What makes a small helical binder fit the strand face of a bacterial SSB? A swap-by-swap walkthrough

The surface in question is a strand-built face of the single-stranded DNA-binding protein (SSB) from Nitrospira, together with two loops at its edges. It is a mixed patch: small nonpolar side chains in the middle, an arginine, a serine and a tyrosine to one side, exposed strand backbone, and a loop carrying a histidine. SSB proteins coat single-stranded DNA in the cell. The sequence used here may be only one domain of the protein.

Target, SSB from Nitrospira: MTYAHVELVGRVATTPVCAAVGARRVTNLRVAIDRPIQATRPGHTPPLFLSVCIWDHALDHQLPSLTKGQTVKVTGRLDTRTSAHTGLTYTHVVTDHIELMPPEVHRRAA

The binder is a 66-residue minibinder. Its first helix lies across the strands, while its second helix reaches the histidine loop.

Starting binder: MKIKVPFTDGELYQDFYNYLAEVERDSLYDGGFDISQDENGYLVMSEKNFLHYLEFLELVERRKRQ

Predicted starting complex, target first:
């Protein structure tokens, strides 16, 4: 058996959008993850951007609404999806668990 | 300027979202996405992202004609 498990901590880079797929709901967003700075190459160290989908079984209804700029921890699996609409294939993270990181983790106390 | 479009098909939106992620993959901007959803389910997006949306819809139509 082989598998690809992902654990990441990053910033929500897009406003999450929730939509119905059959009887289920899915929320899509991107997460920006800082990369190590490439030595001496200005403008060549953009964040790593990953597409993340969250099916409603992985989203706690009591979790505050996810918004752009928040830092999250995501665990799940890496998977690919081929669009029935376009035939294009992309890679994304299918979320098992997502949690908001407290603001103190990412900024100094006021 | 923000543009609103109706959107009720979650699978179609998921595919558009990932299409947009691929066309913006090499962007030096902060991910390039300015898409949200209002309380009525309408997608709200910038003019730039609307042009990408139109491109995406052309791909969808082309595939339907095959």

All structures here are computed models, and whether a swap helped, hurt or did nothing was also judged by computation, not at the bench.

In the starting model, the binder's Asp15 formed a salt bridge with the target's Arg81 and hydrogen bonds to its Ser83, His85 and Tyr90. The binder's Glu11 also paired with Arg81. Binder Tyr13 lay on target Val17, and binder Tyr17 covered Thr14, Leu29 and Arg30. Binder Gln37 bonded to the backbone of Cys18. From helix 2, binder Val60 and Arg63 touched the loop around His85. Each mutant below was built on the running best at that point.

The first mutant had one swap, D15E, in the middle of helix 1. For this variant, binding to the target probably deteriorated, so the start remained the running best. Asp15 had held the target's Arg81, Ser83, His85 and Tyr90, whereas the model could not place Glu15 reliably. Glutamate keeps the negative charge but is longer, so the likely problem is fitting that extra length into a site filled by the shorter acid.

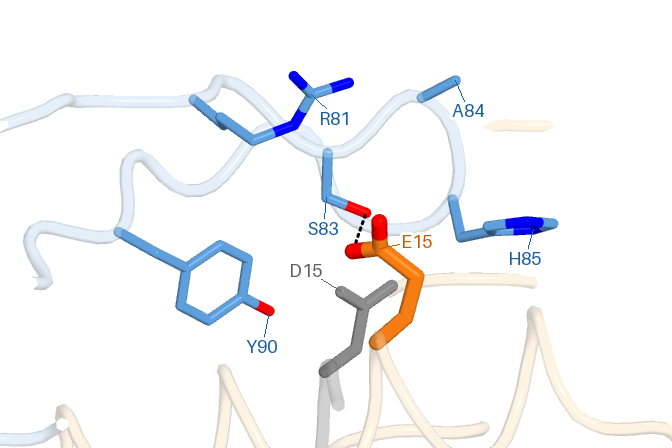
Close-up of D15E, with the old side chain in gray, the new one in orange and the target's Arg81, Ser83, Ala84, His85 and Tyr90 in blue. These views use one predicted model apiece and draw its polar contacts as dashes; the text counts only contacts that most of the models share.

Next came V60H, on helix 2. Judged against the running best, this mutant's predicted hold on the target was looser, and the swap was dropped. Val60 had rested against the target's His85; His60 had no dependable position in the model. A plausible reason is that a larger, more polar ring suits this spot less well than a compact nonpolar side chain.

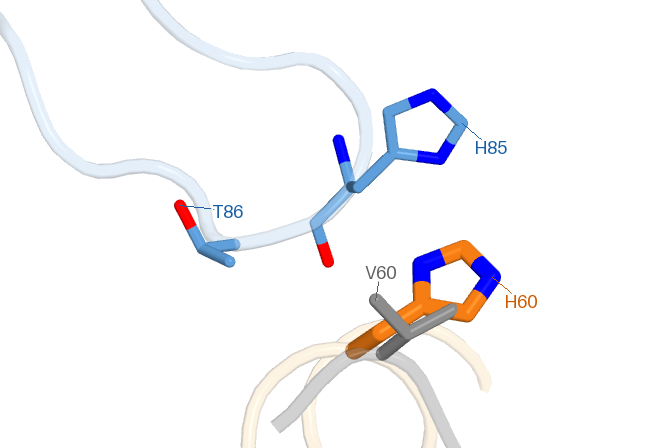
Close-up of V60H, showing the target's His85 and Thr86.

The next mutant paired D15S in helix 1 with Q37E on strand 2. Relative to the running best, D15S + Q37E seemed to disfavor complex formation with the target, and neither swap was kept. Asp15 had its salt bridge to target Arg81, and Gln37 touched Val17 and bonded to the backbone of Cys18. Neither replacement was placed with confidence. Serine cannot supply the charge that Arg81 had been paired with, which may be part of the loss, but the pair doesn't show how much each swap contributed.

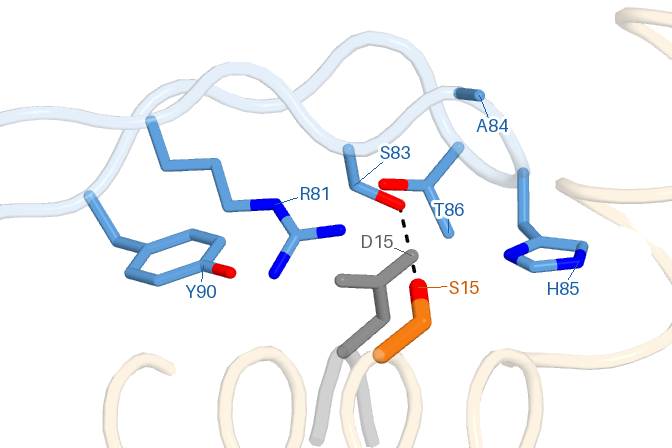
Close-up of D15S, showing the target's Arg81, Ser83, Ala84, His85, Thr86 and Tyr90.

S36F followed, also on strand 2. The predicted binding call for this mutant against the target was no change, and the running best stayed as it was. Ser36 had made a small contact with target Thr15, while Phe36 found no lasting partner on the target. A few contacts elsewhere also disappeared, including the bond from binder Gln37 to the Cys18 backbone. The contacts alone don't explain why the prediction held level.

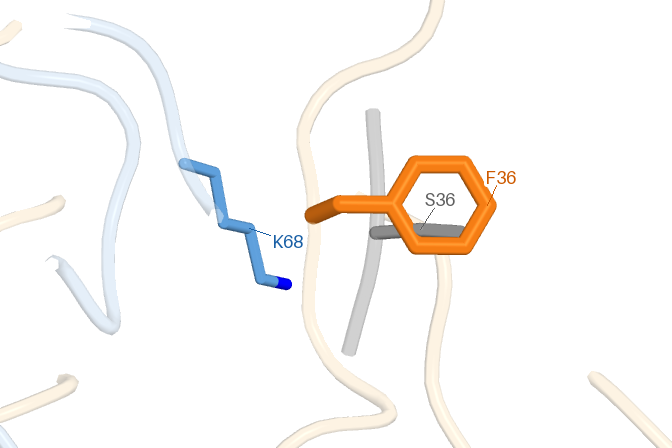
Close-up of S36F, with the old binder laid onto the new pose and the target's Lys68 shown.

Then helix 1 again, with Y13Q. For this variant, binding to the target probably improved, and by a large margin, so it became the running best. Tyr13 had lain against target Val17; Gln13 sat against Ala19 instead. Nearby, binder Tyr17 gained a bond to the backbone of Leu29, though binder Glu11 lost its pairing with Arg81. My inference is that a slimmer, polar side chain suits this stretch of small residues and exposed backbone better than a bulky ring, although the listed contacts don't fully account for so large a gain.

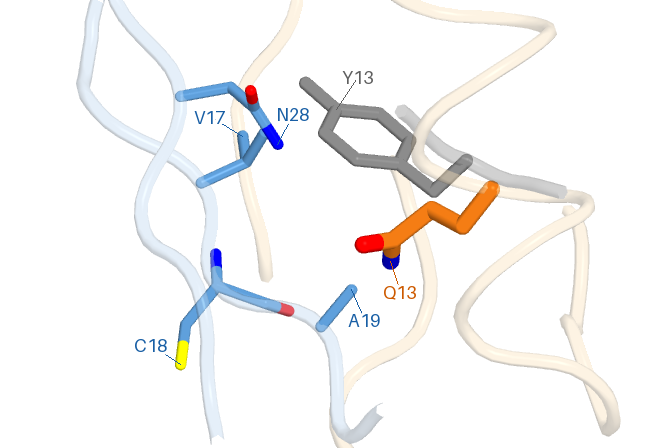
Close-up of Y13Q, showing the target's Val17, Cys18, Ala19 and Asn28.

Position 60 came up again with V60T. Judged against the running best, this mutant's predicted hold was neither firmer nor looser, and Val60 stayed. Thr60 kept the contact with target His85. Threonine is close to valine in size, which probably explains why the exchange was tolerated. Binder Glu11 regained its salt bridge with Arg81, while binder Tyr17 lost its bonds to the backbone of Leu29 and Arg30.

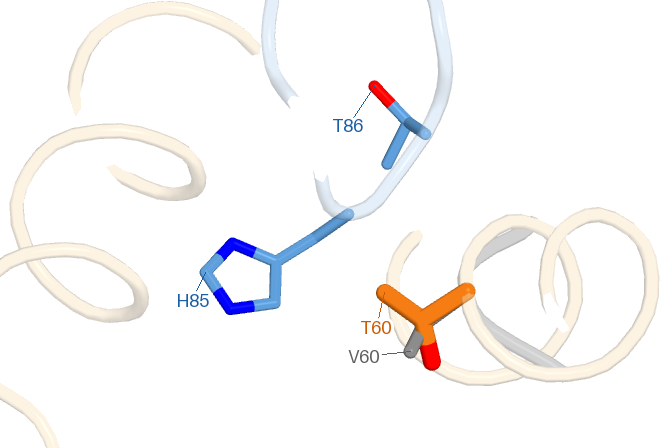
Close-up of V60T, showing the target's His85 and Thr86.

G10A was a swap at the start of helix 1. Relative to the running best, it seemed to disfavor complex formation with the target, and it was not carried forward. Gly10 had paired backbone to backbone with target Ala20. Ala10 touched Ala19 and Ala20 but no longer made that bond, and binder Gln13 lost its contact with Ala19. Even one added methyl group may be too much where the two backbones come this close.

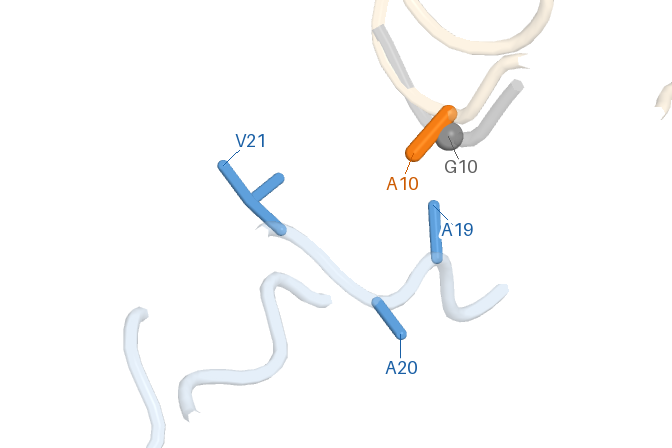
Close-up of G10A, showing the target's Ala19, Ala20 and Val21.

The next mutant combined D9E, just before helix 1, with L59I on helix 2. The predicted binding call for D9E + L59I against the target was a loss, so both were set aside. Asp9 had bonded to target His85, and Glu9 kept only a marginal contact there. Ile59 still touched Thr86, as Leu59 had. The weakened contact at position 9 is the more visible change, but the two swaps were never separated.

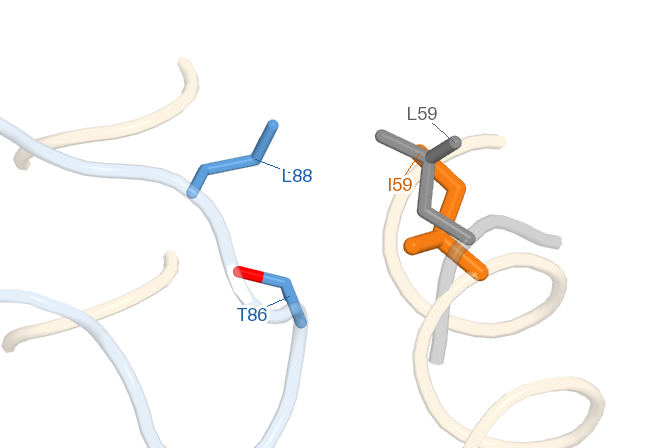
Close-up of L59I, showing the target's Thr86 and Leu88.

Y17E + G31L changed the middle of helix 1 and a loop. For this variant, binding to the target probably deteriorated badly, and the running best was unchanged. Tyr17 had covered target Val17, Asn28 and Leu29, with bonds to Thr14 and to the backbone of Leu29 and Arg30. Gly31 had bonded to Arg30 through its own backbone. Neither new residue could be placed reliably. Trading a broad aromatic ring for a charged side chain would plausibly cost contact with Val17 and Leu29, though G31L may share the blame.

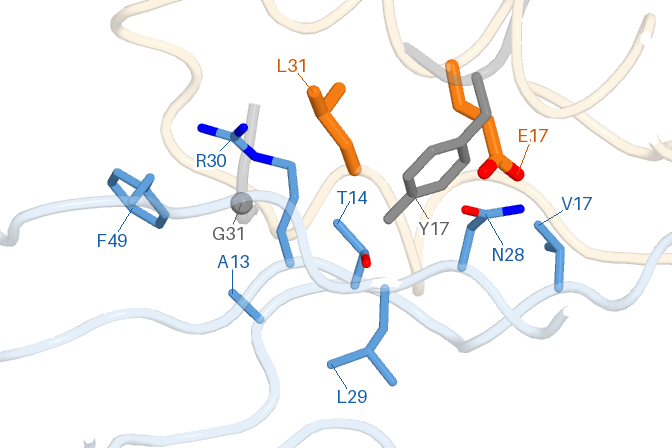
Close-up of Y17E and G31L, with the variant laid onto the earlier design's pose and the target's Ala13, Thr14, Val17, Asn28, Leu29, Arg30 and Phe49 shown.

Y19V on helix 1 was then joined with L59S on helix 2. Judged against the running best, the predicted hold of Y19V + L59S was looser, and neither swap was retained. Val19 still touched target Leu88, and Ser59 still touched Thr86, just as the residues they replaced had. Both new side chains are smaller, so thinner coverage is a reasonable guess, but the contacts don't assign the loss to either one.

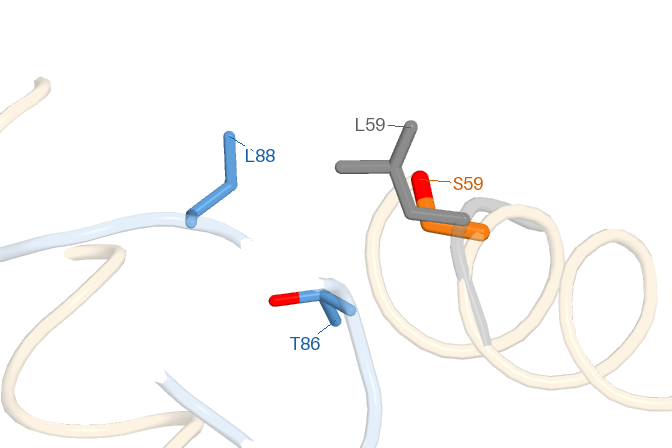
Close-up of L59S, showing the target's Thr86 and Leu88.

D15Y + V60N returned to two positions already seen. Relative to the running best, this mutant seemed to disfavor complex formation with the target strongly, so both original residues stayed. Asp15's salt bridge with target Arg81 and Val60's contact with His85 were replaced by two side chains without a trustworthy placement. Tyrosine brings bulk and no negative charge to the Arg81 site, a likely contributor, though V60N cannot be ruled out.

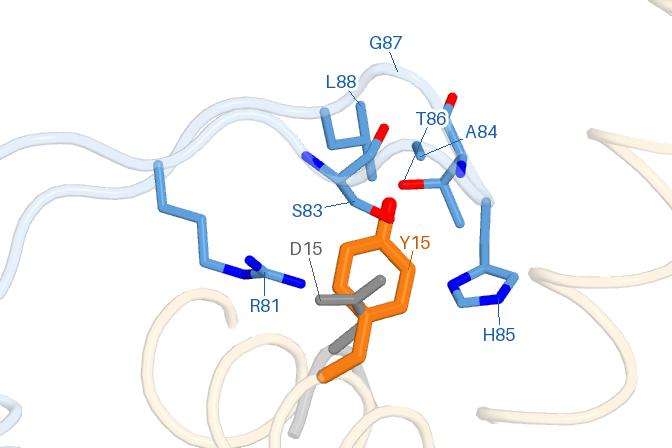
Close-up of D15Y, with the variant laid onto the earlier design's pose and the target's Arg81, Ser83, Ala84, His85, Thr86, Gly87 and Leu88 shown.

Q14W on helix 1 came together with R63H on helix 2. The predicted binding call for Q14W + R63H against the target was a gain, and the pair became the running best. Gln14 had touched Val26 and bonded to Asn28. Trp14 kept the Asn28 bond and spread over Val21, Val26, Cys53, Trp55 and Arg81. His63 stayed against His85 and Thr86 but lost Arg63's bond to the Ala84 backbone. The large aromatic surface at 14 looks like the likelier source of the gain, though this mutant alone can't prove it.

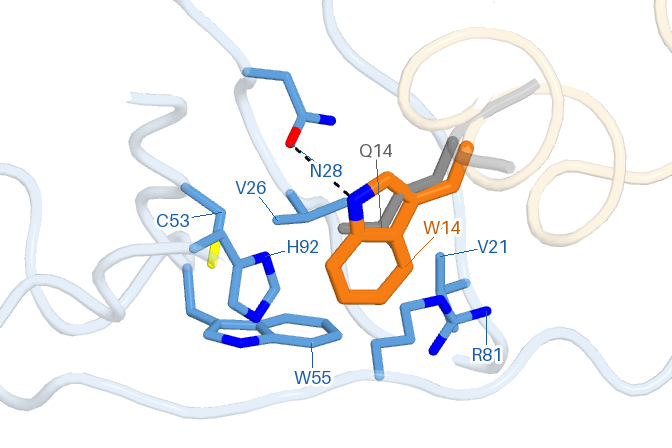
Close-up of Q14W, showing the target's Val21, Val26, Asn28, Cys53, Trp55, Arg81 and His92.

Q37F revisited strand 2. For this variant, binding to the target probably deteriorated sharply, and Gln37 was kept. Gln37 had touched Val17 and Cys18 and bonded to the Cys18 backbone; Phe37 only touched Val17. Binder Gln13 also lost its own bond to the Cys18 backbone. Phenylalanine's side chain cannot hydrogen bond, which probably matters beside exposed backbone.

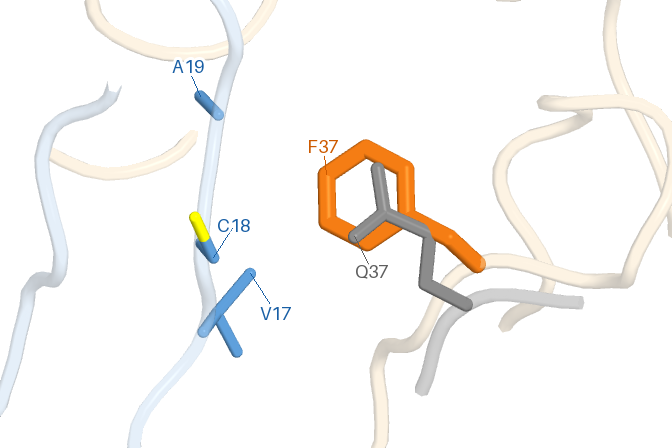
Close-up of Q37F, with the old binder laid onto the new pose and the target's Val17, Cys18 and Ala19 shown.

W14G tested the new tryptophan directly. Judged against the running best, this mutant's predicted hold on the target was looser, and Trp14 stayed. Gly14 had little more than a glancing contact with Asn28 and Tyr90. Some bonds appeared elsewhere, including one from binder Asn18 to Ser51, but they evidently didn't compensate. The simplest reading is that removing the whole side chain gave up the broad contact around Val21, Val26 and Trp55.

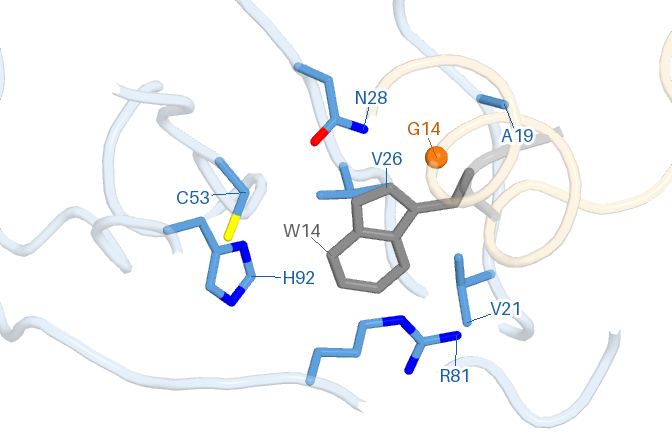
Close-up of W14G, showing the target's Ala19, Val21, Val26, Asn28, Cys53, Arg81 and His92.

L12I on helix 1 was paired with I35K on strand 2. Relative to the running best, L12I + I35K seemed to disfavor complex formation with the target by a wide margin, so neither went forward. Ile12 still touched His85. Ile35 had only grazed Thr15 and Val17, and Lys35 had no lasting contact. The whole binder shifted in the model, and binder Gln13 lost its grip on Ala19 and the Cys18 backbone. Why the shift happened, and which swap caused it, is unclear.

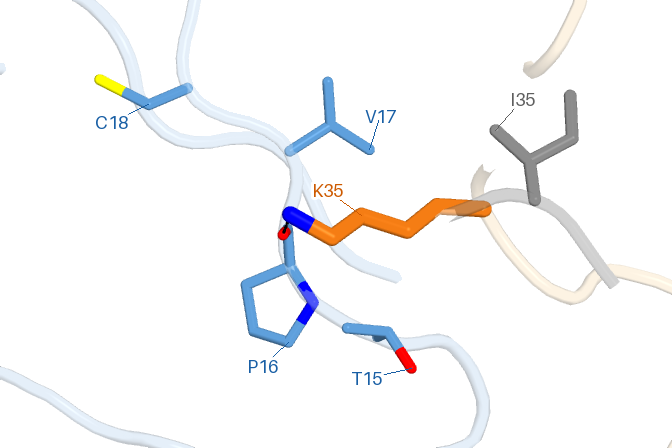
Close-up of I35K, showing the target's Thr15, Pro16, Val17 and Cys18.

E11K + Y17W put two swaps in helix 1. The predicted binding call for this mutant against the target was a gain, and it became the running best. Glu11 had touched Val21 and paired with Arg81; Lys11 lay against His85 instead. Tyr17 had covered Val17, Asn28 and Leu29, and Trp17 added Arg30 and Ser51 while giving up the bond to the Leu29 backbone. The wider aromatic surface is a sensible explanation, but E11K came along with it and its share is unknown.

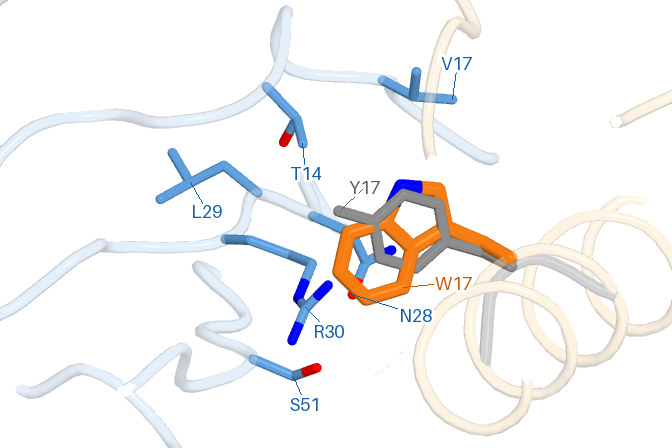
Close-up of Y17W, showing the target's Thr14, Val17, Asn28, Leu29, Arg30 and Ser51.

D30E was a swap in the loop after helix 1. For this variant, binding to the target probably persisted unchanged, and Asp30 was kept. Neither acid had a lasting contact with the target, and the charge was the same, so a neutral result is unsurprising. Binder Asn18 picked up a bond to Tyr90 without any predicted benefit.

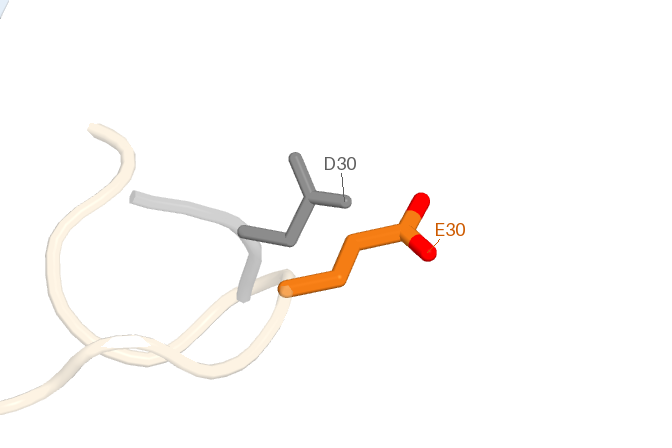
Close-up of D30E, where no target residue is close enough to be drawn.

That was the last mutant. The overall best is therefore the E11K + Y17W design, which also carries Y13Q, Q14W and R63H. It is predicted to bind far better than the start, and its modelled interface is confident.

Final binder: MKIKVPFTDGKLQWDFWNYLAEVERDSLYDGGFDISQDENGYLVMSEKNFLHYLEFLELVERHKRQ

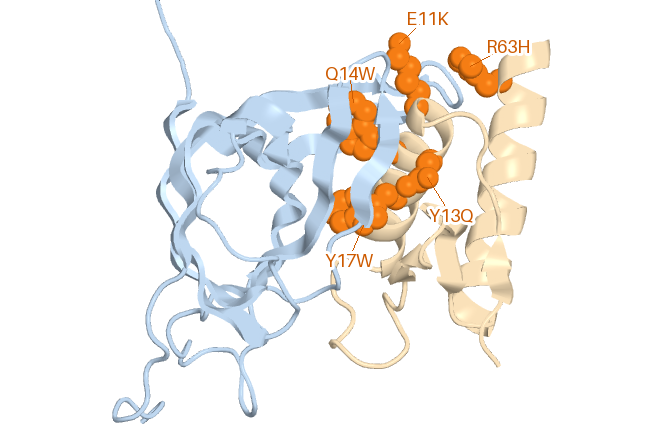
The whole final complex, with the target in pale blue, the binder in pale orange and the side chains that differ from the start as orange spheres.

So what does this target want? The predictions favor a first helix that does most of the work. Keep Asp at 15, facing the target's Arg81, Ser83 and His85: Glu lost on its own, and Ser and Tyr lost in pairs. Put a broad aromatic at 14, over Val21, Val26 and Trp55; cutting Trp back to Gly was costly. An aromatic also looks right at 17, over Val17, Leu29 and Arg30, with Trp the current choice, though it arrived with E11K, and Glu failed alongside G31L.

Near the backbone of Cys18, the predictions favor polar, uncharged side chains: Gln at 13 rather than Tyr, and Gln at 37 rather than Phe. Glu at 37 was seen only in a losing pair. Keep Gly at 10, where the binder runs close to Ala20. At 60, against His85, choose something compact such as Val or Thr and avoid His; Asn remains unresolved.

Positions 30 and 36 tolerated the single swaps tried. The separate effects of Lys11 and His63 are unknown, as are those of the losing swaps at 9, 12, 19, 31, 35 and 59, so those are good places to test one change at a time.